# Editing a nanobody against a DUF2218 protein

The target is a DUF2218 domain-containing protein from Rhodobacterales, and the sequence used may be just one domain of it.

Target sequence: MESRAVFRTEKASQYIASLCQHFGRKVPAKTDGATGRIEFPFGQCSLKADAGALELTVAADDRADLEKAAEVVGSHLERFAFRENPEITWHTAEAPTATR

Starting nanobody (VHH), 119 residues: QVQLQESGGGLVQAGGSLRLSCAASGSTSRISEMGWYRQAPGKLRELVAAIDVVGFTEYADSVKGRFTISRDNAKNTVYLQMNSLKAEDTAVYYCNARVAGLNSYEDYWGQGTQVTVSS

A model of the two together, with the target as the first chain:
């Protein structure tokens, strides 16, 4: 299962670096500057800086873990981005058979 | 539904210590954060300490260095070790659990446990 969010910001690379450095204290995390990846025990998060946005994707095996991953990433991003009043909205596949 | 069971409150002399416990039960698989808030008479409920599912902690400035939050994942239980207690720590302490939804969350609260610090 995957869920995605887009946060409009000119600071996407800075937030990727901050999130990966922060989470890297507890779990595997890495970044090449424009992308990032965080491995949780319950799922994964991918980050990408693109066109004035931070794109976030969380993935997990079930909905409970997906929602935990989204909440954990979202809450930590909100702390780093508090001056921008972030509005993080997550979207998942709606159709029961969204797999291709 | 999440149920929270608090224990460990009581009366203690200033400079003393207490350890609060909060066990979560029910639908605990979506808990993303647990913590402790406190409310003194005539004041708003305030964060004391929180710990998330990854293990990161947050503390109110007034308790840093004196209080420690920890979690036992196997038991869905969080602990608050309170050292060097002061009269101003007197309050009802509430356990909190944040249950994640996709674009929302729901907070669950314990019944509260009284901590009284005598001078």
């Amino acid at each position: 299962m995957e869920s995605r969010a887009v946060f409009r910001t000119e600071k996407a690379s800075q937030y990727i670096a901050s999130l990966c450095q922060h989470f890297g204290r507890k779990v595997p995390a890495k970044t090449d500057g424009a992308t990032g990846r965080i491995e949780f025990p319950f799922g994964q998060c991918s980050l990408k800086a693109d066109a004035g946005a931070l794109e976030l994707t969380v993935a997990a095996d079930d909905r409970a873990d997906l929602e935990k991953a989204a909440e954990v990433v979202g809450s930590h991003l909100e702390r780093f981005a508090f001056r921008e009043n972030p509005e993080i909205t997550w979207h998942t596949a709606e159709a029961p058979t969204a797999t291709r | 539904q999440v149920q929270l069971q608090e224990s460990g409150g009581g009366l203690v002399q200033a400079g003393g210590s207490l350890r609060l416990s909060c066990a979560a039960s029910g639908s605990t698989s979506r808990i993303s954060e647990m913590g402790w808030y406190r409310q003194a008479p005539g004041k708003l409920r305030e964060l004391v300490a929180a710990i998330d599912v990854v293990g990161f902690t947050e503390y109110a400035d007034s308790v840093k260095g004196r209080f420690t939050i920890s979690r036992d994942n196997a038991k869905n239980t969080v602990y608050l070790q309170m050292n060097s207690l002061k009269a101003e720590d007197t309050a009802v302490y509430y356990c909190n659990a944040r249950v994640a939804g996709l674009n929302s969350y729901e907070d669950y609260w314990g019944q509260g446990t009284q901590v009284t610090v005598s001078s």

The site on the target combined helical residues (His22 to Lys26, and a stretch from Arg63 to Arg79) with nearby strand and loop residues, including Phe40, Phe42 and Trp90. At the start, the nanobody's CDR2 lay against a largely aromatic patch, CDR1 met the charged Glu67, Lys68 and Glu71, and CDR3 reached from those glutamates to Trp90.

Every structure and binding outcome here comes from computation, not experiment. Numbering runs sequentially along each chain rather than following an antibody scheme. Each step edited the running best and was compared with it.

## Step 1: histidine in place of Tyr105

The binder's Tyr105, in CDR3, had no steady contact with the target. Histidine there brought a predicted gain and was carried forward. The new ring made no steady contact either, so the contacts leave the improvement unexplained.

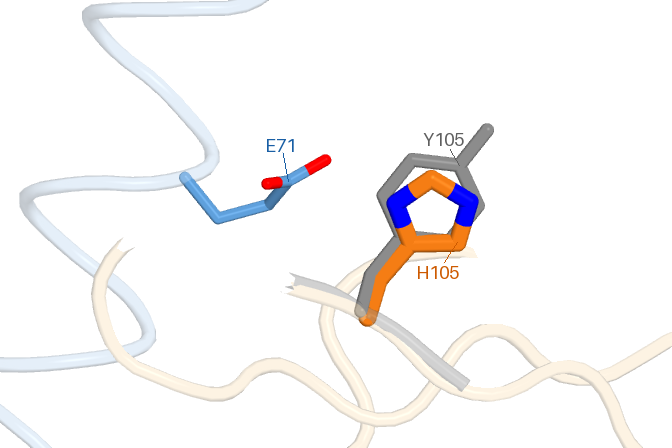
Histidine in place of Tyr105 near Glu71, with the old side chain gray, the new one orange and target residues blue. Each close-up shows one of several predicted models, with close polar atoms joined by dashes; the discussion ignores those that don't recur across predictions.

## Step 2: lysine in place of Ala100

Ala100, in CDR3, packed against the target's Glu67 and Glu71. The edit caused a large predicted loss and was dropped. The complex could no longer be modelled with confidence. A positive charge looks attractive beside glutamates, but there may have been too little room for so long a side chain.

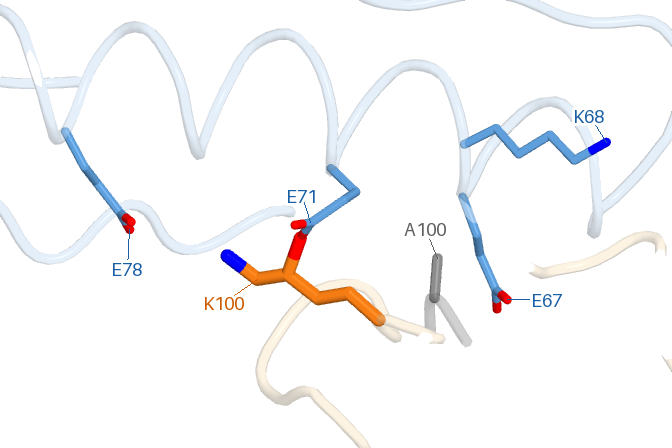
Lysine in place of Ala100, with the target's Glu67, Lys68, Glu71 and Glu78.

## Step 3: phenylalanine in place of Leu102

Leu102, further along CDR3, rested on the target's Trp90. A predicted loss followed, and leucine stayed. The phenylalanine touched the target's Ser3, Arg63, Leu66, Glu67, Ala70 and Trp90, but the binder's Asn103 stopped packing against Trp90, and its Glu33 lost a salt bridge to the target's Arg79. The larger ring may have won its contacts by displacing its neighbours.

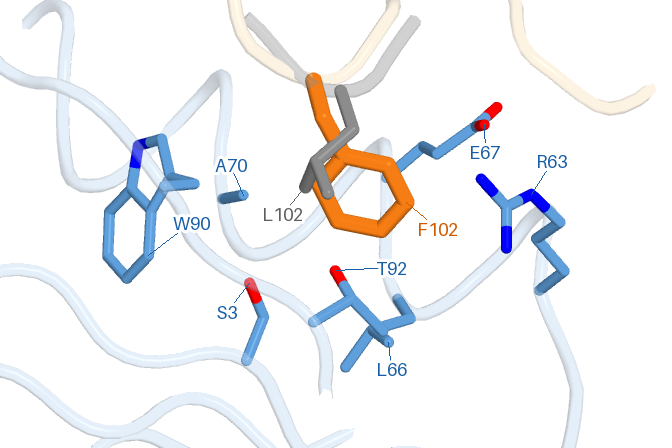
Phenylalanine in place of Leu102, among target residues including Leu66, Ala70 and Trp90.

## Step 4: isoleucine in place of Glu106

Glu106, also in CDR3, made no lasting contact with the target. Predicted binding was essentially unchanged, so the running best stood. Isoleucine found no partner either, and although the binder's Glu33 again lost its salt bridge to the target's Arg79, there was no evident cost.

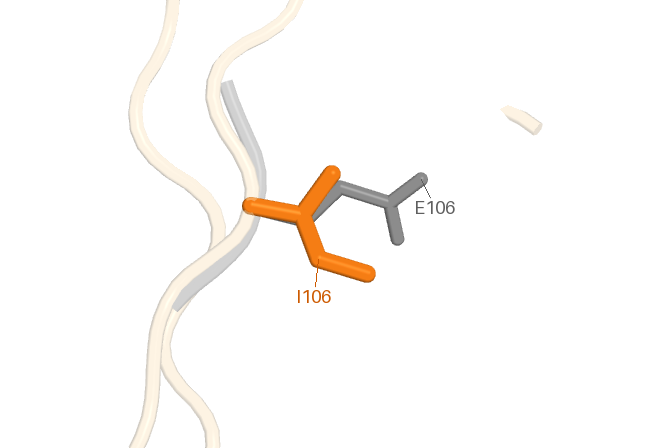
Isoleucine in place of Glu106, with no target residue close enough to draw.

## Step 5: threonine in place of Glu33, serine in place of Ala100, isoleucine in place of Glu106

Glu33, in CDR1, formed the salt bridge to the target's Arg79, Ala100 lay against its Glu67 and Glu71, and Glu106 had no steady partner. Together the edits gave a predicted gain, and all three were kept.

Ser100 packed against Glu71, while Thr33 and Ile106 made no steady contact. The binder's Val53 gained the target's Val72 and its Leu102 gained Ser3 and Arg63, though its Arg30 left the target's Ala64. The loops may have settled more snugly, but no single edit can take the credit. The salt bridge was apparently dispensable.

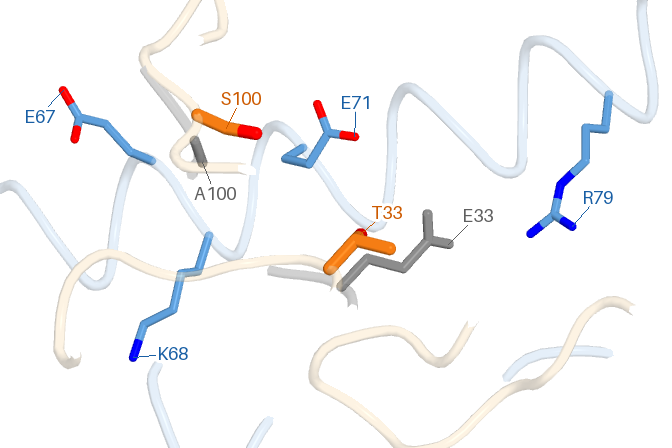
Serine in place of Ala100 and threonine in place of Glu33, with the target's Glu67, Lys68, Glu71 and Arg79.

## Step 6: histidine in place of Gly55, leucine in place of Gly101, phenylalanine in place of Leu102

Gly55 in CDR2 grazed the target's Lys26, and Gly101 in CDR3 grazed its Glu67. Leu102 nestled among the target's Ser3, Arg63, Leu66, Glu67 and Trp90. This set was discarded after a large predicted loss.

Neither glycine replacement added real contact. Phe102 also reached the target's Ala70 and Thr92, but the binder's Arg30 came near the like-charged target Arg63. Phenylalanine had already fared worse alone, and removing flexible glycines may have strained the loops further.

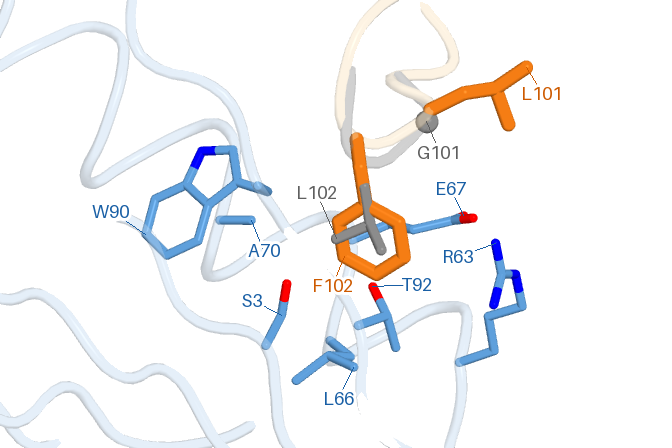
Phenylalanine in place of Leu102 and leucine in place of Gly101, near the target's Arg63, Glu67 and Trp90.

## Step 7: histidine in place of Ser29

By now Ser29, in CDR1, only brushed the target's Lys68. The variant became the running best with a predicted gain. His29 restored the backbone hydrogen bond to Lys68 seen in the starting design, while the binder's Phe56 lost touch with the target's Arg25. Since the bond came from the backbone, histidine probably helped indirectly, by positioning the loop.

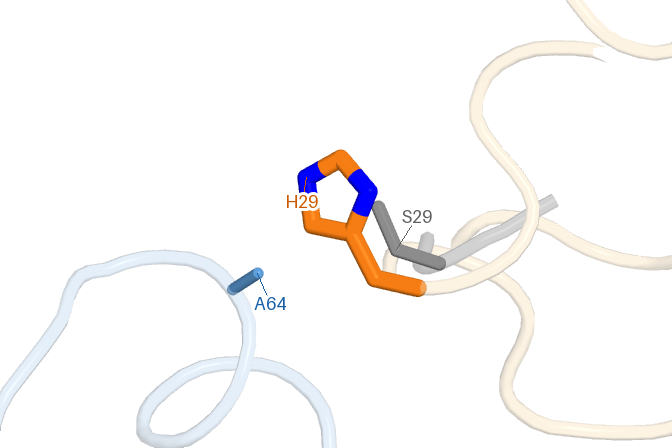
Histidine in place of Ser29, beside the target's Ala64.

## Step 8: threonine in place of Asp52, glutamine in place of Phe56, alanine in place of Ser100

In CDR2, Asp52 packed against the target's Val72 and hydrogen-bonded to its His76, while Phe56 lay against its His22, Phe23, Lys26 and His76. Ser100 touched the target's Glu71. The result was a large predicted loss, and none was kept.

Thr52 scarcely reached His76. Gln56 hydrogen-bonded to His22 and still touched Phe23, but gave up Lys26 and His76, and Ala100 regained Glu67. New polar contacts from CDR1 did not compensate. Loosening the hold on His76 is a plausible cause, though the edits cannot be separated.

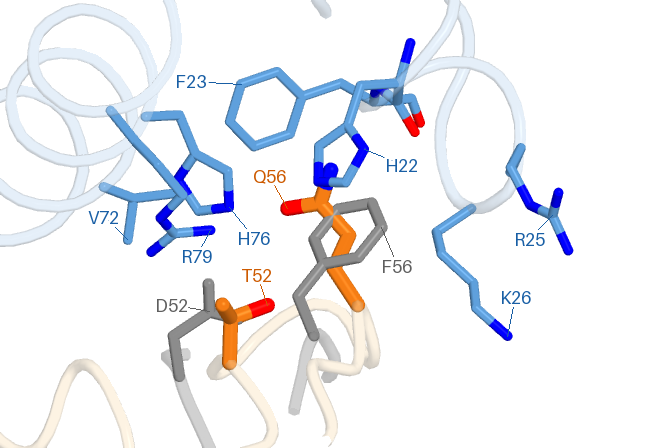
Glutamine in place of Phe56 and threonine in place of Asp52, with the target's His22, Phe23, Val72 and His76.

## Step 9: phenylalanine in place of His29

His29 made the backbone hydrogen bond to the target's Lys68. Exchanging its ring produced a large predicted loss, so histidine remained. Phe29 packed against the target's Ala64 and the bond disappeared. The binder's Val53 and Val54 also lost the target's Val72 and Phe23, respectively. The greasier ring may have pulled CDR1 toward Ala64 and tilted CDR2 away.

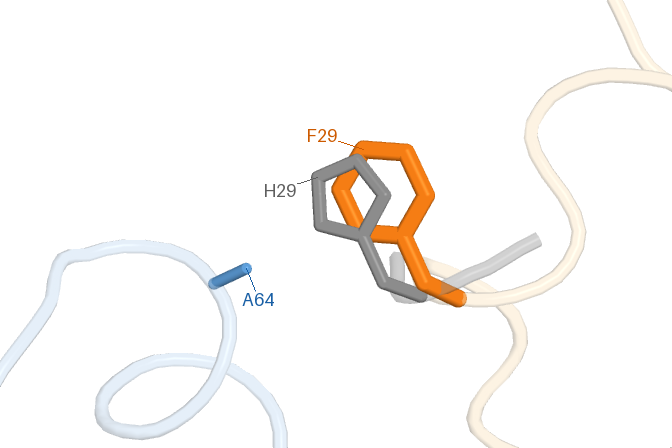
Phenylalanine in place of His29, beside the target's Ala64.

## Step 10: tyrosine in place of Val53, arginine in place of Phe56, valine in place of Leu102

Val53 packed against the target's Phe42 and Val72, Phe56 against the patch around its Phe23, and Leu102 against its Ser3, Leu66, Glu67 and Trp90. A large predicted loss ruled the combination out. No reliable binding arrangement emerged. Tyrosine may have crowded its spot, arginine may have been repelled by Lys26, and valine may have been too short.

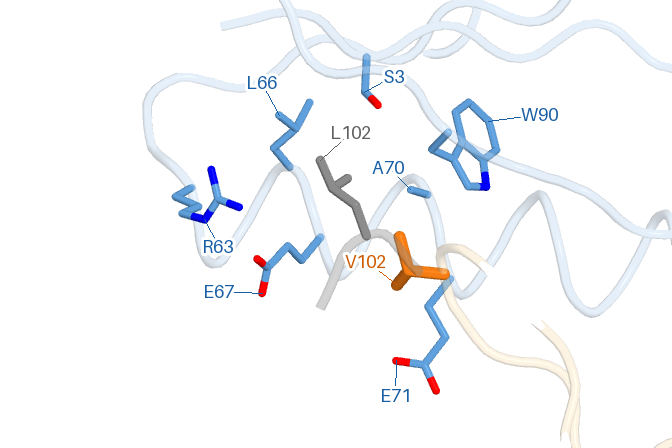
Valine in place of Leu102, with target residues including Leu66, Glu67 and Trp90.

## Step 11: leucine in place of Val53, aspartate in place of Gly55, lysine in place of Leu102

Val53 sat on the target's Phe42 and Val72, Gly55 skimmed its Lys26, and Leu102 lay by its Leu66 and Trp90. These edits were rejected with a large predicted loss. The nanobody's placement became uncertain. Putting a charge against Leu66 and Trp90 could be costly, but either CDR2 edit could also be responsible.

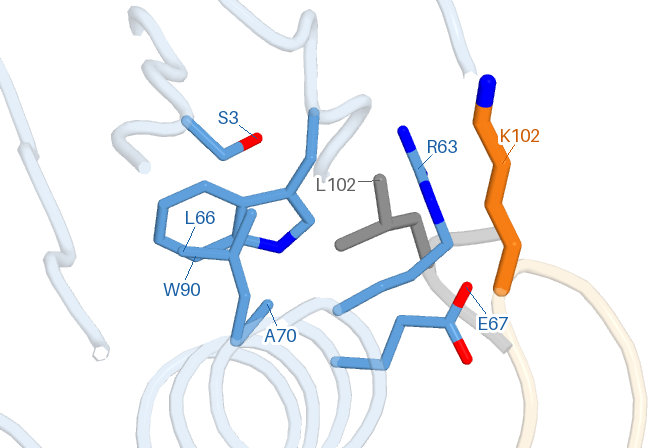
Lysine in place of Leu102, with target residues including Arg63, Leu66 and Trp90.

## Step 12: asparagine in place of Ser32, isoleucine in place of Phe56, histidine in place of Asn103

Ser32, in CDR1, lightly touched the target's Lys68 and Glu71, and Phe56 covered the patch around its Phe23. Asn103 packed against the target's Thr89 and Trp90 and hydrogen-bonded to the Trp90 backbone. The predicted loss was large, and the running best held. With no trustworthy model of the complex, one can only suspect that disturbing all three loops removed too much support.

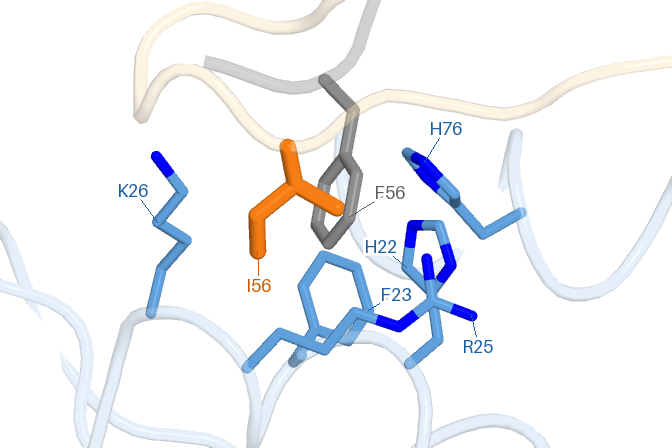
Isoleucine in place of Phe56, with the target's His22, Phe23, Arg25, Lys26 and His76.

## Step 13: threonine in place of Ser32, tyrosine in place of Phe56, threonine in place of Leu102

Ser32 sat at the edge of the target's Lys68 and Glu71, Phe56 on its aromatic patch, and Leu102 against its Leu66 and Trp90. This variant suffered a large predicted loss and was set aside.

Thr32 packed against Lys68 and Glu71, and Tyr56 kept the old ring's partners while adding a hydrogen bond to the His22 backbone. Thr102 hydrogen-bonded to Glu67 but gave up leucine's packing. The binder's Val53 and Val54 also lost the target's Val72 and Phe23. The hydrogen bonds seemingly could not repay the lost nonpolar contact.

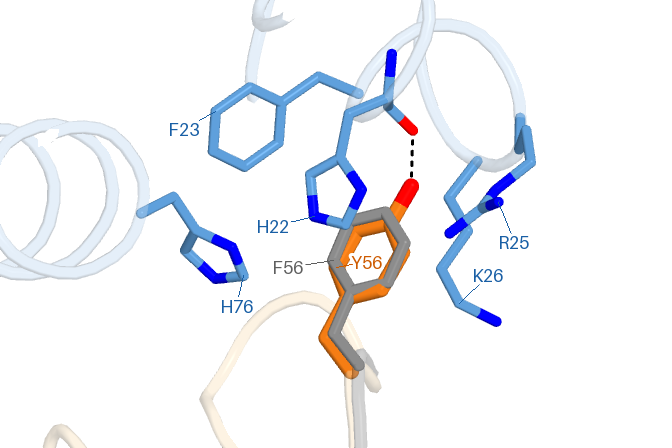
Tyrosine in place of Phe56, with the target's His22, Phe23, Arg25, Lys26 and His76.

## Step 14: arginine in place of Ser32, leucine in place of Asp52, tyrosine in place of Phe56

Ser32 grazed the target's Lys68 and Glu71, while Asp52 and Phe56 both engaged its His76. The edits led to a large predicted loss and went no further. No dependable pose was found. Leucine cannot make aspartate's side-chain hydrogen bond, and arginine is far bulkier than serine, but the blame cannot be apportioned.

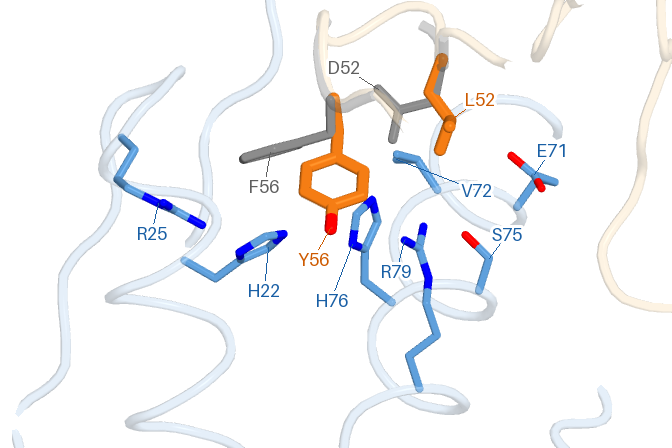
Tyrosine in place of Phe56 and leucine in place of Asp52, laid onto the earlier design's pose near the target's His22, Val72 and His76.

## Step 15: asparagine in place of Ser32

Ser32 had only glancing contact with the target's Lys68 and Glu71. Made alone, this edit gave a predicted loss, and serine was retained. Asn32 packed against Glu71 and no other contact change stood out, so the cause is unclear, though space there may be tight.

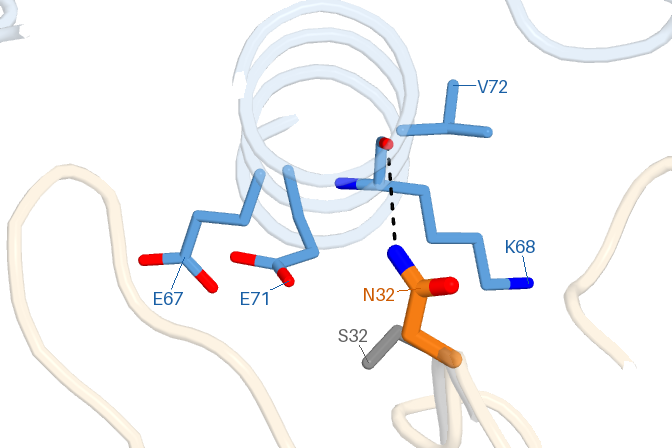
Asparagine in place of Ser32, with the target's Glu67, Lys68, Glu71 and Val72.

## Step 16: aspartate in place of Ser100

Ser100 lay against the target's Glu71. Aspartate was turned down after a large predicted loss. It still packed there, bringing two negative charges together, which probably made them repel. Since lysine had also done badly, the position seems to suit a small, uncharged residue.

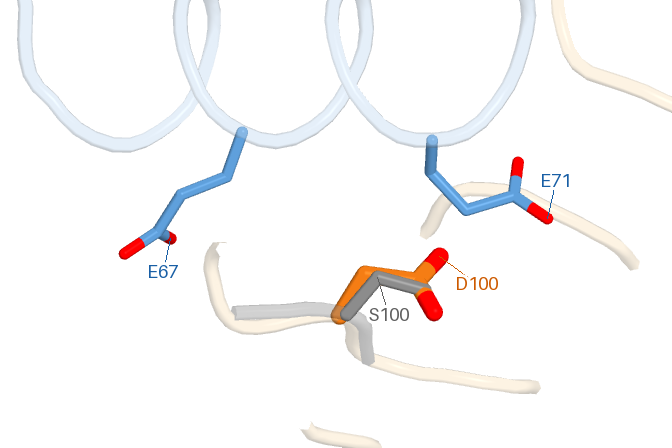
Aspartate in place of Ser100, with the target's Glu67 and Glu71.

## Step 17: tryptophan in place of Thr33, leucine in place of Val54, leucine in place of Phe56

Thr33 had no steady partner, Val54 packed against the target's Phe23, Phe40 and Phe42, and Phe56 lay on the adjoining patch. A large predicted loss left the running best unchanged.

Trp33 reached the target's Ser75 and His76, hydrogen-bonding to Ser75. Leu54 added the target's Pro41, and Leu56 kept phenylalanine's partners. Although the binder's Val53 lost the target's Val72, contacts mostly grew, so they explain the result poorly.

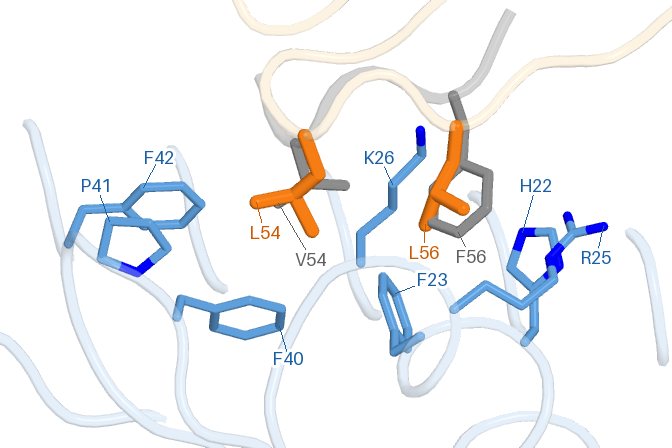
Leucine in place of both Val54 and Phe56, with target residues including Phe23, Phe40, Pro41 and Phe42.

## Step 18: histidine in place of Phe56

Phe56 packed against the target's His22, Phe23, Lys26 and His76. This edit alone caused a large predicted loss and was not kept. The nanobody could no longer be placed confidently, which suggests that a smaller, more polar ring cannot supply the packing this patch needs.

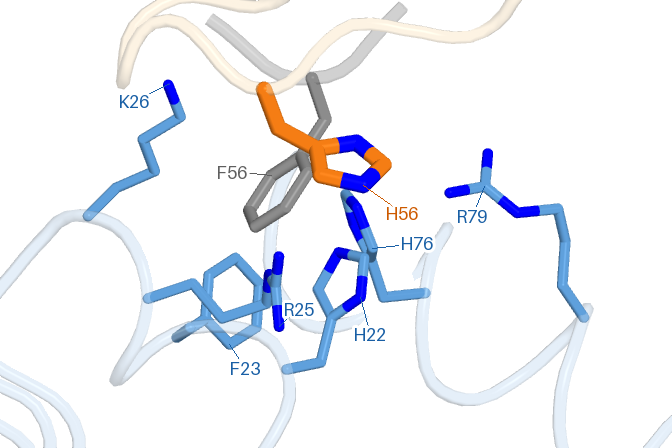
Histidine in place of Phe56, with target residues including His22, Phe23, Lys26 and His76.

## The overall best design

The best design came from step 7. It carried His29, Thr33, Ser100, His105 and Ile106, and showed a large predicted gain over the start, with a confidently modelled interface.

Final sequence: QVQLQESGGGLVQAGGSLRLSCAASGSTHRISTMGWYRQAPGKLRELVAAIDVVGFTEYADSVKGRFTISRDNAKNTVYLQMNSLKAEDTAVYYCNARVSGLNSHIDYWGQGTQVTVSS

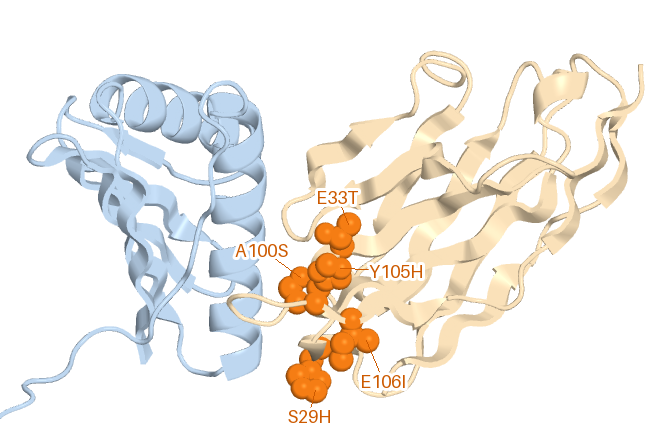
The final complex, with the target pale blue, the binder pale orange and side chains that differ from the start as orange spheres.

## What this target wants from a binder

The predictions favor a nonpolar CDR2 tip: Val53 and Val54 against the target's Phe23, Phe40, Phe42 and Val72, and Phe56 against its His22, Phe23, Lys26 and His76, with the binder's Asp52 hydrogen-bonding to His76. Every variant that altered Phe56 fared much worse, though only histidine was tested alone, and positions 52 to 54 were changed only in combinations.

In CDR3, they favor a small, uncharged residue at 100 facing the target's Glu71, leucine at 102 beside its Leu66 and Trp90, and Asn103 bonding to the Trp90 backbone. In CDR1, they favor histidine at 29, with its backbone bond to the target's Lys68, and serine at 32. His105 helped for reasons the contacts did not reveal.

The predictions argue against lysine or aspartate at 100, phenylalanine at 29 or 102, and trading nonpolar packing for hydrogen bonds. Extra contacts from a larger side chain often came with weaker predicted binding.